# Minibinder design against a DUF4259 domain-containing protein

The target was a DUF4259 domain-containing protein from Mycobacteriales.

Target sequence: MHCVDKEDCRMSTWGFGAFDNDDAARWAAEFDASSSAERANVVRAALHTVVEHDRTADQFAAIAAATTVASSLPGGPLLAPGYGPNPQLIENMHVADDLPELAVRALNRVRVAESGWSGLWDRAGALDDAIAVIDAIVDELELRTTLPEYAALSA

Starting binder: SNDAAKAARATALLRALFGDDIEVDFDDDLEARIDAGDYTIYAKIFDDDEDDGVVLAVRVKDDKKKVPPRHMLTEFDADNQ

In silico complex, binder last:
């Protein structure tokens, strides 16, 4: 049961997942529409934006971008077709060595208590559930950057 | 009051999502518990701190299945300038 009548709403979420909201869905469409040369920069821009600014829409988009980075790493979880970015476009994206670290920095800025994203979920009474999703993405990013196969590819 | 206007808009959104026949009664804290047959709906209204938007937070419990509740947020305009 997603936002059935979008005429009456600015933004909806329908779950805690990285792509369970309109801001993440809009970002995924931007990612899919970008060229192969620009795609990594679309990811980087979303991550960098929340290091510099505190807007809730940008924070939802940064979670989407960080999840895309995690999915792009060797052994990373596949995203469900049609709900996030096209998995084939993720597979073909060049991941610079600093991109996973930038994703963790962005997620750390999103999950601080004072962020707009945290405040929204806290006032909804669901912050612990929402934080658990971010924590899982950080765990994936950190796991994949310490695996021997990732370290060999990064060298 | 301003709370009454928010509750009316949130009620219209809830009926669009869950059916025209649901009985919605927001309390003084702008919270409501709605019996929708096989589902219990918990709704809460609060202001968005960033702008003039209003948030309807909804938790839907399937009373017949052992599944976690679904959580939804919808931001709407406060119907003012």
């Amino acid at each position: 049961m997603h936002c059935v009548d979008k005429e009456d709403c600015r933004m909806s979420t329908w779950g805690f997942g990285a792509f369970d909201n309109d801001d993440a869905a809009r970002w995924a469409a931007e990612f899919d529409a970008s060229s192969s040369a620009e795609r990594a920069n679309v990811v980087r821009a979303a991550l960098h934006t929340v290091v510099e600014h505190d807007r809730t829409a940008d924070q939802f988009a940064a979670i989407a971008a960080a999840t895309t980075v995690a999915s792009s790493l060797p052994g990373g979880p596949l995203l469900a077709p049609g709900y996030g970015p096209n998995p084939q476009l993720i597979e073909n994206m060049h991941v610079a060595d600093d991109l996973p670290e930038l994703a963790v920095r962005a997620l750390n800025r999103v999950r601080v208590a004072e962020s707009g994203w945290s405040g929204l979920w806290d006032r909804a009474g669901a912050l612990d559930d929402a934080i658990a999703v971010i924590d899982a993405i950080v765990d994936e990013l950190e796991l994949r950057t310490t695996l021997p196969e990732y370290a060999a590819l990064s060298a | 009051s301003n709370d009454a206007a928010k509750a009316a808009r949130a009620t219209a959104l809830l009926r669009a999502l869950f059916g025209d026949d649901i009985e919605v009664d927001f309390d003084d804290d702008l919270e409501a518990r709605i019996d929708a047959g096989d589902y219990t709906i918990y709704a809460k209204i609060f202001d968005d701190d960033e702008d003039d938007g209003v948030v309807l937070a909804v938790r839907v419990k399937d009373d017949k299945k052992k599944v976690p509740p679904r959580h939804m947020l919808t931001e709407f305009d406060a119907d003012n300038q």

Every structure and binding outcome here was predicted by computation, and nothing was measured.

## The paired strand, hydrophobic patch and acidic loop

Trial 1, E50A/L73F, gave a predicted loss against the starting design, which served as the reference. Binder E50, in an acidic loop, had rested against target R55 and T56 and hydrogen-bonded to T56, whereas alanine made no lasting contact. On the binder's fourth strand, F73 kept leucine's backbone pairing with target T13 and its packing against target L120 and W121, and added target M11 and F60. Binder D51 and D52 lost their salt bridges to target R10, although D52 gained a backbone hydrogen bond to it. Either change could have caused the loss.

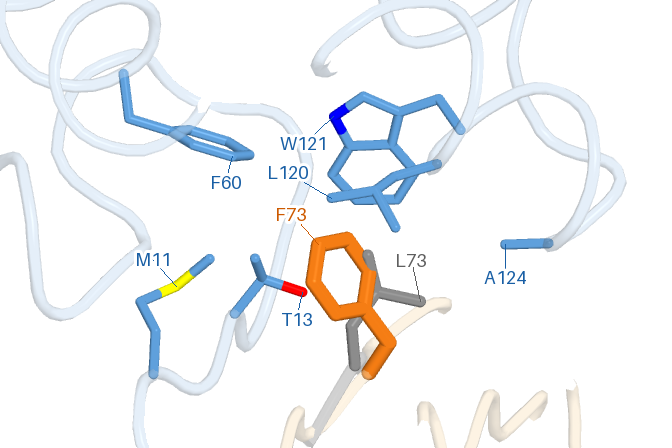
L73F beside target M11, T13, F60, L120 and W121, with the old side chain gray, the new one orange and target residues blue. The close-ups each come from a single predicted structure, whose polar contacts are dashed; some don't hold up in repeat predictions, and the text doesn't count them.

In trial 2, F46L/H71W was predicted to be severely damaging, and no reliable complex emerged. Binder F46, on the second strand, had covered target L120, R123 and A124, while binder H71, on the fourth, had met target F16 and A126. Leucine may have covered the helical patch less well than a flat ring, but the two changes were not separated.

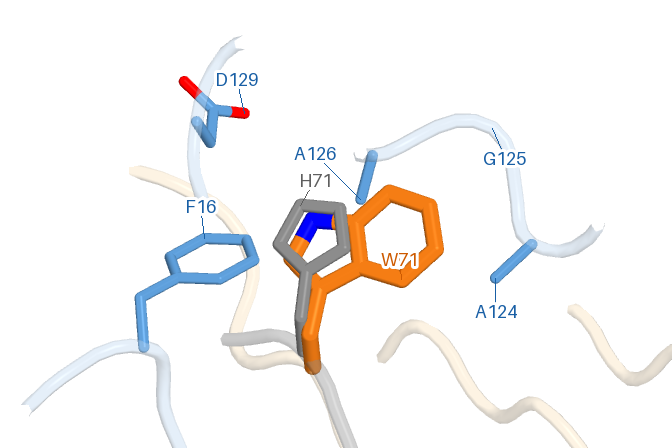
H71W near target F16, A124, G125 and A126.

The predicted effect of A16T/D51E/F76Y in trial 3 was negative. In the binder's first helix, T16 made fuller contact with target V4. Binder E51 preserved the salt bridge to target R10, and binder Y76, like the phenylalanine before it, only grazed the region of target D8. Binder D52 lost its bridge to target R10, but these small differences did not clearly explain the result.

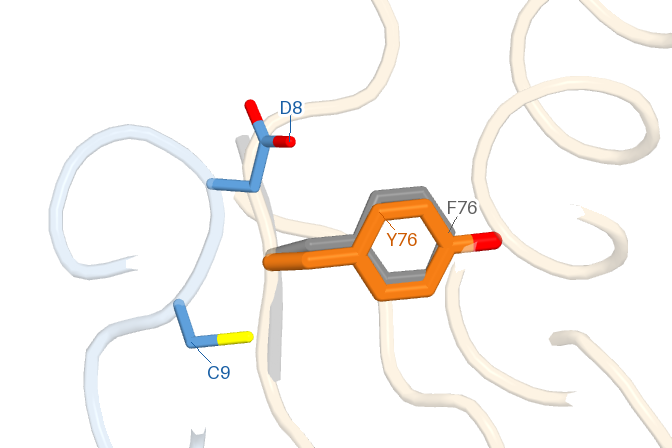
F76Y beside target D8 and C9.

Trial 4 combined D52E/L73F and produced a large predicted loss, with no dependable placement of the binder. Binder D52 had paired with target R10, and binder L73 had sat against target T13, L120 and W121. Both designs containing F73 had fared poorly, suggesting that a rigid ring fitted this site less well than leucine, though each carried another change.

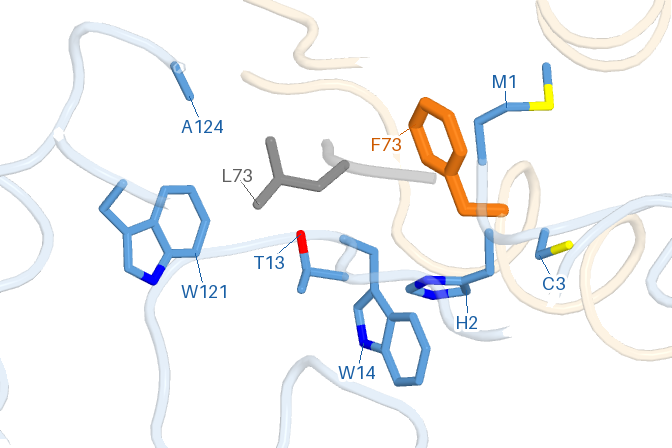
L73F, with the variant overlaid on the reference pose, near target T13, W14, W121 and A124.

F46Y/M72A, in trial 5, was expected to reduce affinity sharply, and the binding arrangement became uncertain. Tyrosine added a hydroxyl to the ring that had lain on target L120, R123 and A124, while alanine removed most of the side chain that had touched target W14. A poorly accommodated polar group and lost hydrophobic contact were both plausible causes.

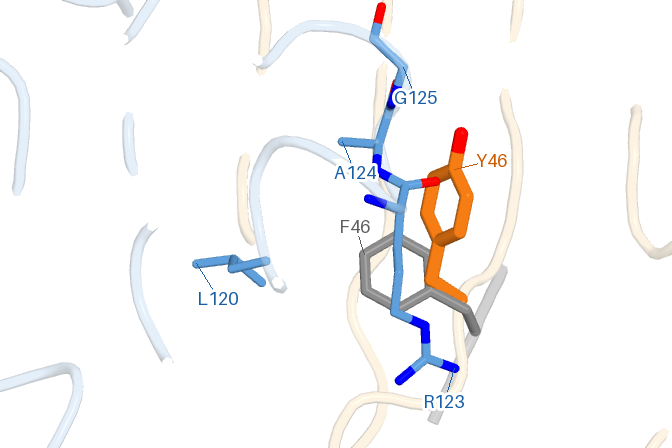
F46Y, superimposed on the reference pose, with target L120, R123, A124 and G125.

Trial 6, L13A/L73M, had a strongly negative predicted effect and yielded no trustworthy complex. Binder L13 had made no persistent target contact, so any harm from alanine may have been indirect. At binder position 73, flexible methionine may have filled the space by target L120 and W121 less snugly than branched leucine.

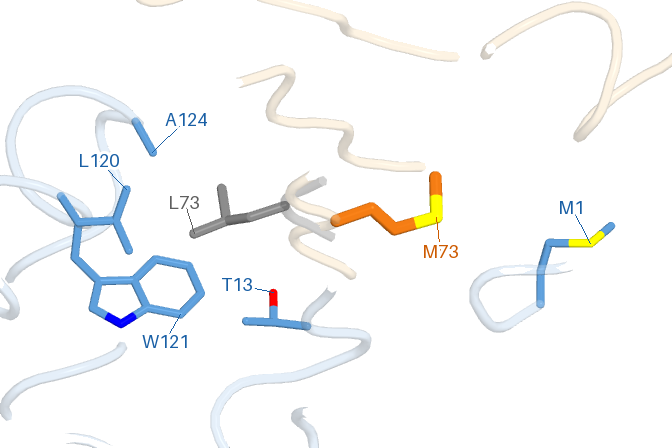
L73M, placed on the reference pose, beside target T13, L120 and W121.

A large predicted loss followed F46V/G53A in trial 7, leaving the binder's position unresolved. Valine offered much less surface than phenylalanine to target L120, R123 and A124. Binder G53, on the third strand, had only brushed target R10, but adding a methyl group could have restricted the backbone next to the acidic loop.

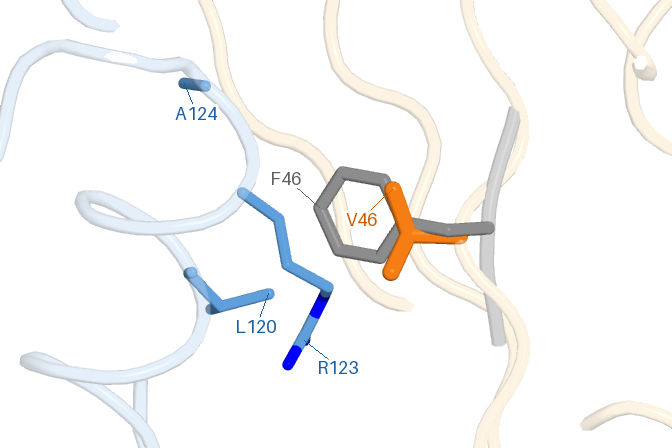
F46V facing target L120, R123 and A124.

In trial 8, F46M/D49T was predicted to be highly damaging, and no credible interface could be read. Both original residues had engaged target R123, F46 by packing and D49 through a salt bridge. Removing the ring and the negative charge together probably weakened two ways of holding the same arginine.

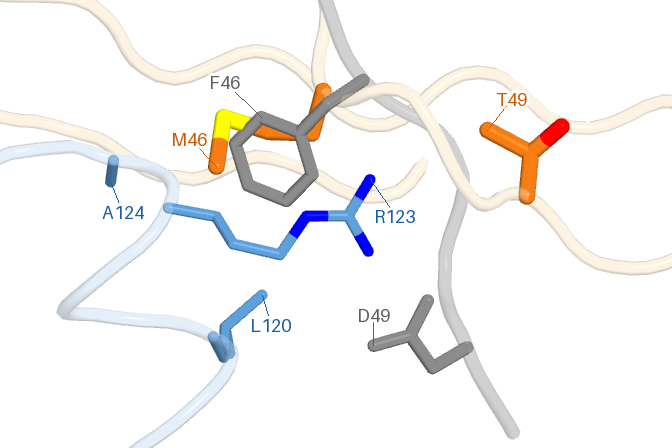
F46M/D49T, overlaid on the reference pose, with target L120, R123 and A124.

Trial 9 introduced E50D/D77N/A78D, which was expected to reduce affinity greatly. The complex was too uncertain to show new contacts. Aspartate shortened the side chain that had reached target R55 and T56, and asparagine neutralized a partner of target R10. The added acid at binder position 78, previously without a stable contact, evidently did not rescue the design.

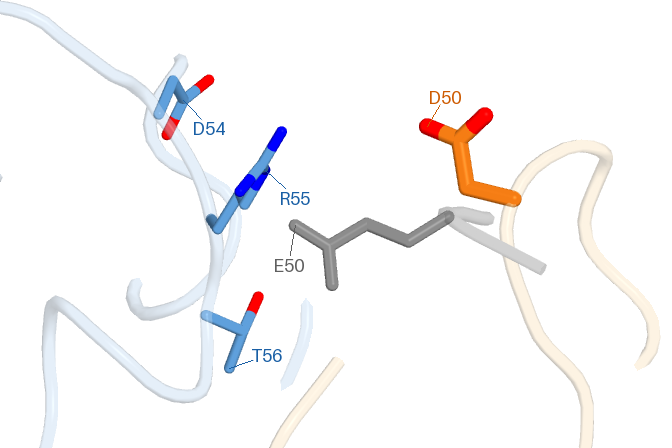
E50D, set onto the reference pose, near target D54, R55 and T56.

For F46L/D51A/D77L in trial 10, the predicted effect was strongly negative, with no well-defined bound state. The changes removed two acids that had formed salt bridges with target R10, along with the ring over target L120, R123 and A124. Both charge pairing and packing may have suffered.

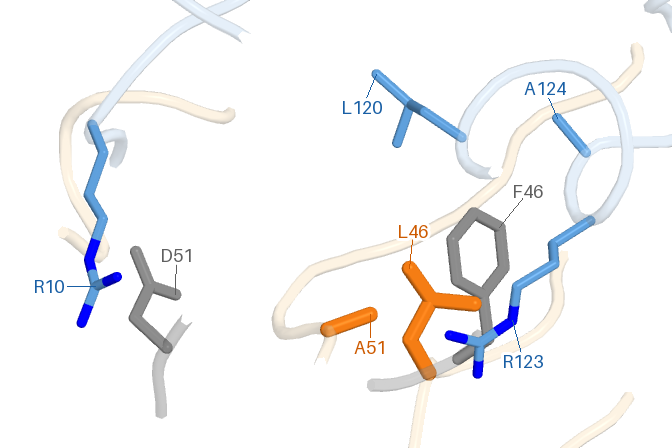
F46L/D51A, superimposed on the reference pose, with target R10, L120, R123 and A124.

Trial 11, F46I/F76Y, brought a large predicted loss, and the binder could not be placed reliably. Binder F76 had only skimmed target D8 and R10, and tyrosine there had still allowed a defined complex in trial 3. Suspicion therefore fell mainly on isoleucine, which was hydrophobic but lacked the flat face that binder F46 had presented to the target helix.

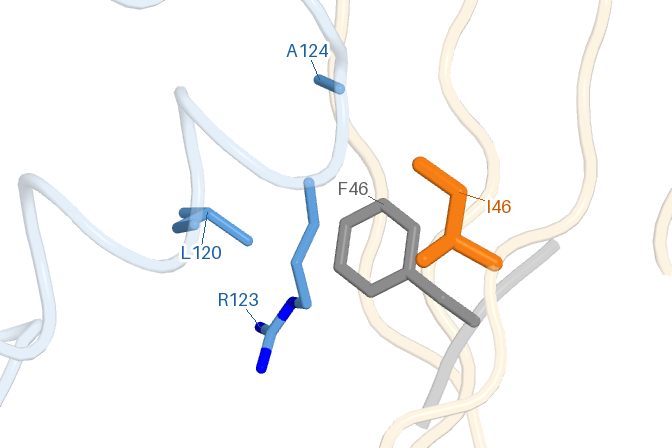
F46I beside target L120, R123 and A124.

F46M/V55I/F76H was predicted to be very damaging in trial 12 and gave no convincing complex. Binder F46 and V55 had both touched target L120 from neighbouring strands, so two changes reshaped one hydrophobic contact, while the third altered a peripheral residue. Every replacement of binder F46 had accompanied a large predicted loss, pointing to a need for phenylalanine, although none was tested alone.

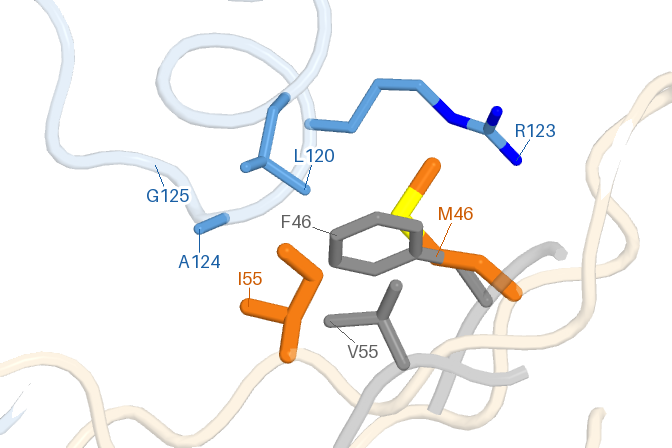
F46M/V55I, placed on the reference pose, near target L120, R123, A124 and G125.

## Around target R10 and M11

Trial 13, E50R/D51M/D77E, was expected to reduce affinity substantially. The binder shifted on the target. Its R50 hydrogen-bonded to the backbone of target E114 and S115 and leaned on target G116, in place of the old contacts with target R55 and T56. Binder M51 touched target T56 instead of pairing with R10. Binder E77 still bridged to target R10, but binder D49 and D52 lost their salt bridges. A less acidic loop probably suited this arginine-rich surface poorly.

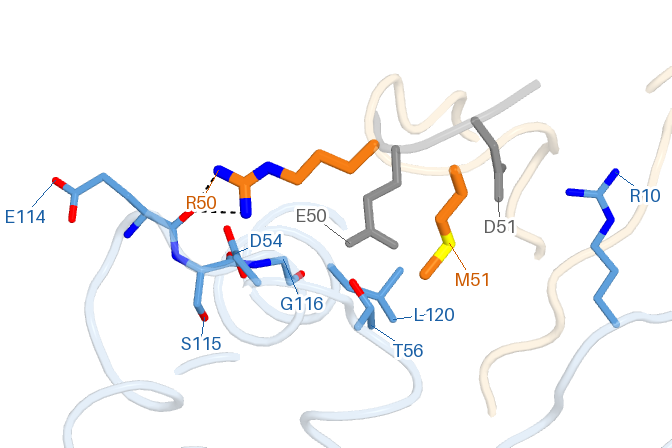
E50R/D51M with target R10, T56, E114, S115 and G116.

In trial 14, L13F/E75M was predicted to be advantageous and became the reference. Binder F13 reached target M1 and K6, where leucine had made no lasting contact. Binder M75 kept the backbone hydrogen bonds to target R10 and M11, but exchanged glutamate's side-chain contacts with R10 for packing against target M11 and L120. Elsewhere, binder D48 replaced D52 as a partner of target R10, binder F76 settled against target D8, and binder F46 lost touch with target A124. Added nonpolar contact plausibly explained the gain, though neither change could be credited alone.

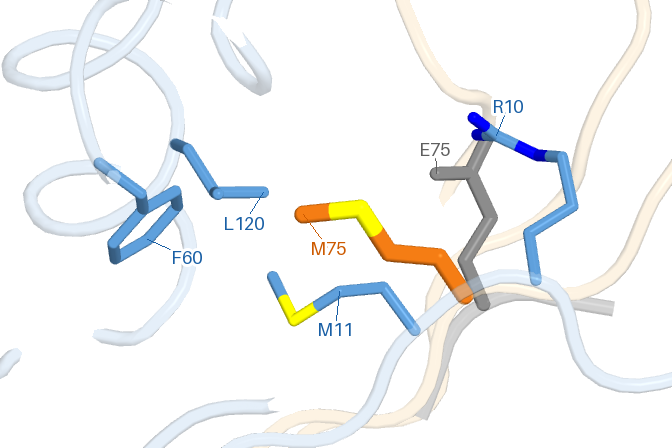
E75M among target R10, M11, F60 and L120.

## The rim of the patch and the target's N-terminal loop

Trial 15 added E50D/H71W to the new reference, with a strongly negative predicted effect. Binder D50 retained a hydrogen bond to target T56 but lost the bond to its backbone and the packing against target R55 and T56. Binder W71 still touched target F16 and A126 and gained a backbone hydrogen bond with target G15, while binder F46 regained target A124. The shortened acid was the likelier problem, yet its lost contacts did not explain the size of the effect, since alanine had lost more in the milder trial 1.

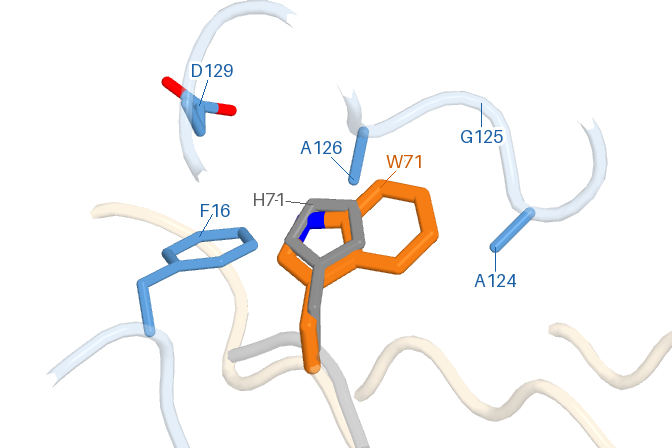
H71W beside target F16, A124, G125 and A126.

F13S/L17M/M72E gave a large predicted loss in trial 16, with no reliable binding geometry. In the reference, binder F13 had contacted target M1 and K6, binder L17 had also met M1, and binder M72 had lain against target W14. A small polar serine and a charged glutamate were probably poor substitutes at these packing sites, and the contribution of L17M was unclear.

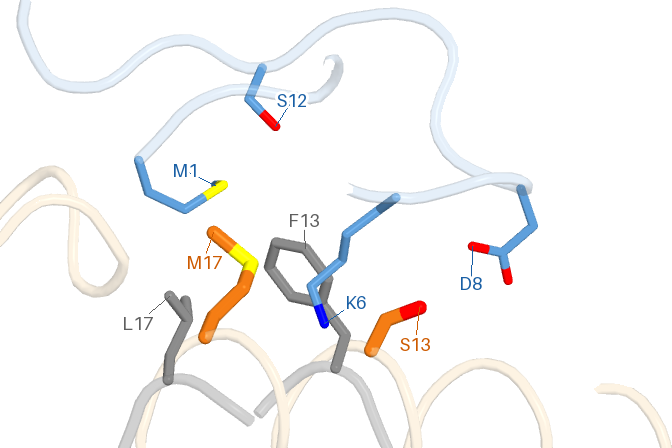
F13S/L17M, overlaid on the reference pose, with target M1, K6, D8 and S12.

Trial 17, R9K/H71W/T74I, was expected to enhance affinity, and all three changes entered the reference. Binder K9 kept arginine's salt bridge to target D8 but not its hydrogen bond to that residue's backbone. Binder W71 extended histidine's contacts with target F16 and A126 to include A124 and G125. Binder I74 gave up threonine's hydrogen bond to target S12 and its packing against target C9, leaving only glancing contacts. Binder F13 gained target C9, and binder F46 recovered target A124. The broad tryptophan ring was a plausible source of the gain, but H71W had also appeared in two large predicted losses, so its companions evidently mattered.

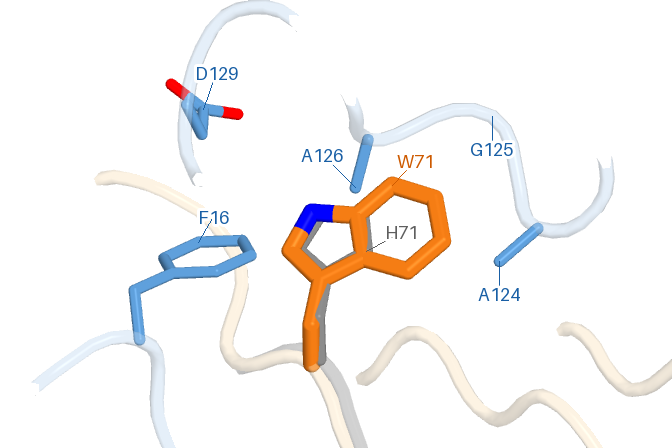
H71W with target F16, A124, G125 and A126.

In trial 18, D49E/A78V was predicted to be tolerated, with essentially no net effect, and was not carried forward. Binder E49 kept the salt bridge to target R123 and added packing against it, while binder V78, like alanine, found no steady partner. Binder I74 also came against target M1. The exposed arginine appeared to accept an acid of either length.

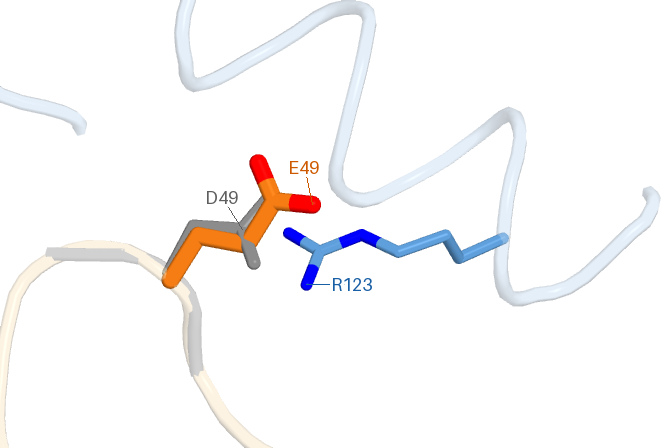
D49E next to target R123.

## The whole interface

The best design came from trial 17 and carried R9K/L13F/H71W/T74I/E75M. It was predicted to bind better than the starting design, with a confidently modelled interface.

Final binder: SNDAAKAAKATAFLRALFGDDIEVDFDDDLEARIDAGDYTIYAKIFDDDEDDGVVLAVRVKDDKKKVPPRWMLIMFDADNQ

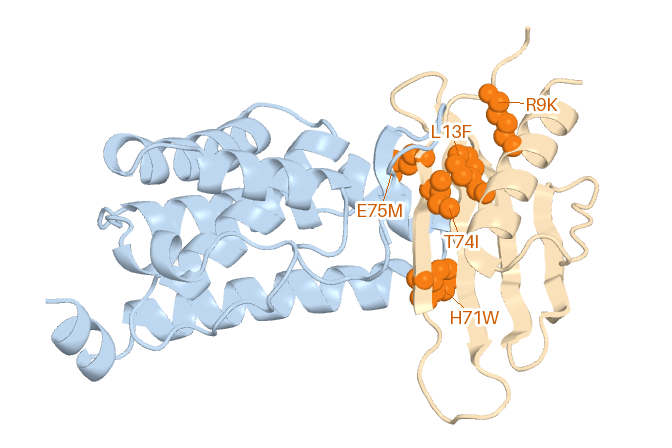
The final complex, with the target pale blue, the binder pale orange and side chains that differ from the start as orange spheres.

Because changes always came in groups, preferences at single positions remained inferences. The predictions favored a fourth binder strand paired through its backbone with target R10, M11 and T13, beside a hydrophobic cluster on target L120 formed by binder F46, V55, L73 and M75. Phenylalanine at 46 had the most consistent support, and leucine at 73 fared better than phenylalanine or methionine. Around this centre, the favored design had large nonpolar side chains: binder W71 by target F16 and A126, binder M72 on target W14, and binder F13 and L17 against the target's N-terminal loop.

At the edges, the predictions favored glutamate at binder position 50 for target R55 and T56, either acid at 49 for target R123, acids at 51 and 77 for target R10, and a basic residue at 9 for target D8. The salt bridges from binder D52 and E75 appeared dispensable. The predictions argued against replacing binder F46, L73 or E50, making positions 13 and 72 small or polar, and stripping several acids from the surface facing the target's arginines.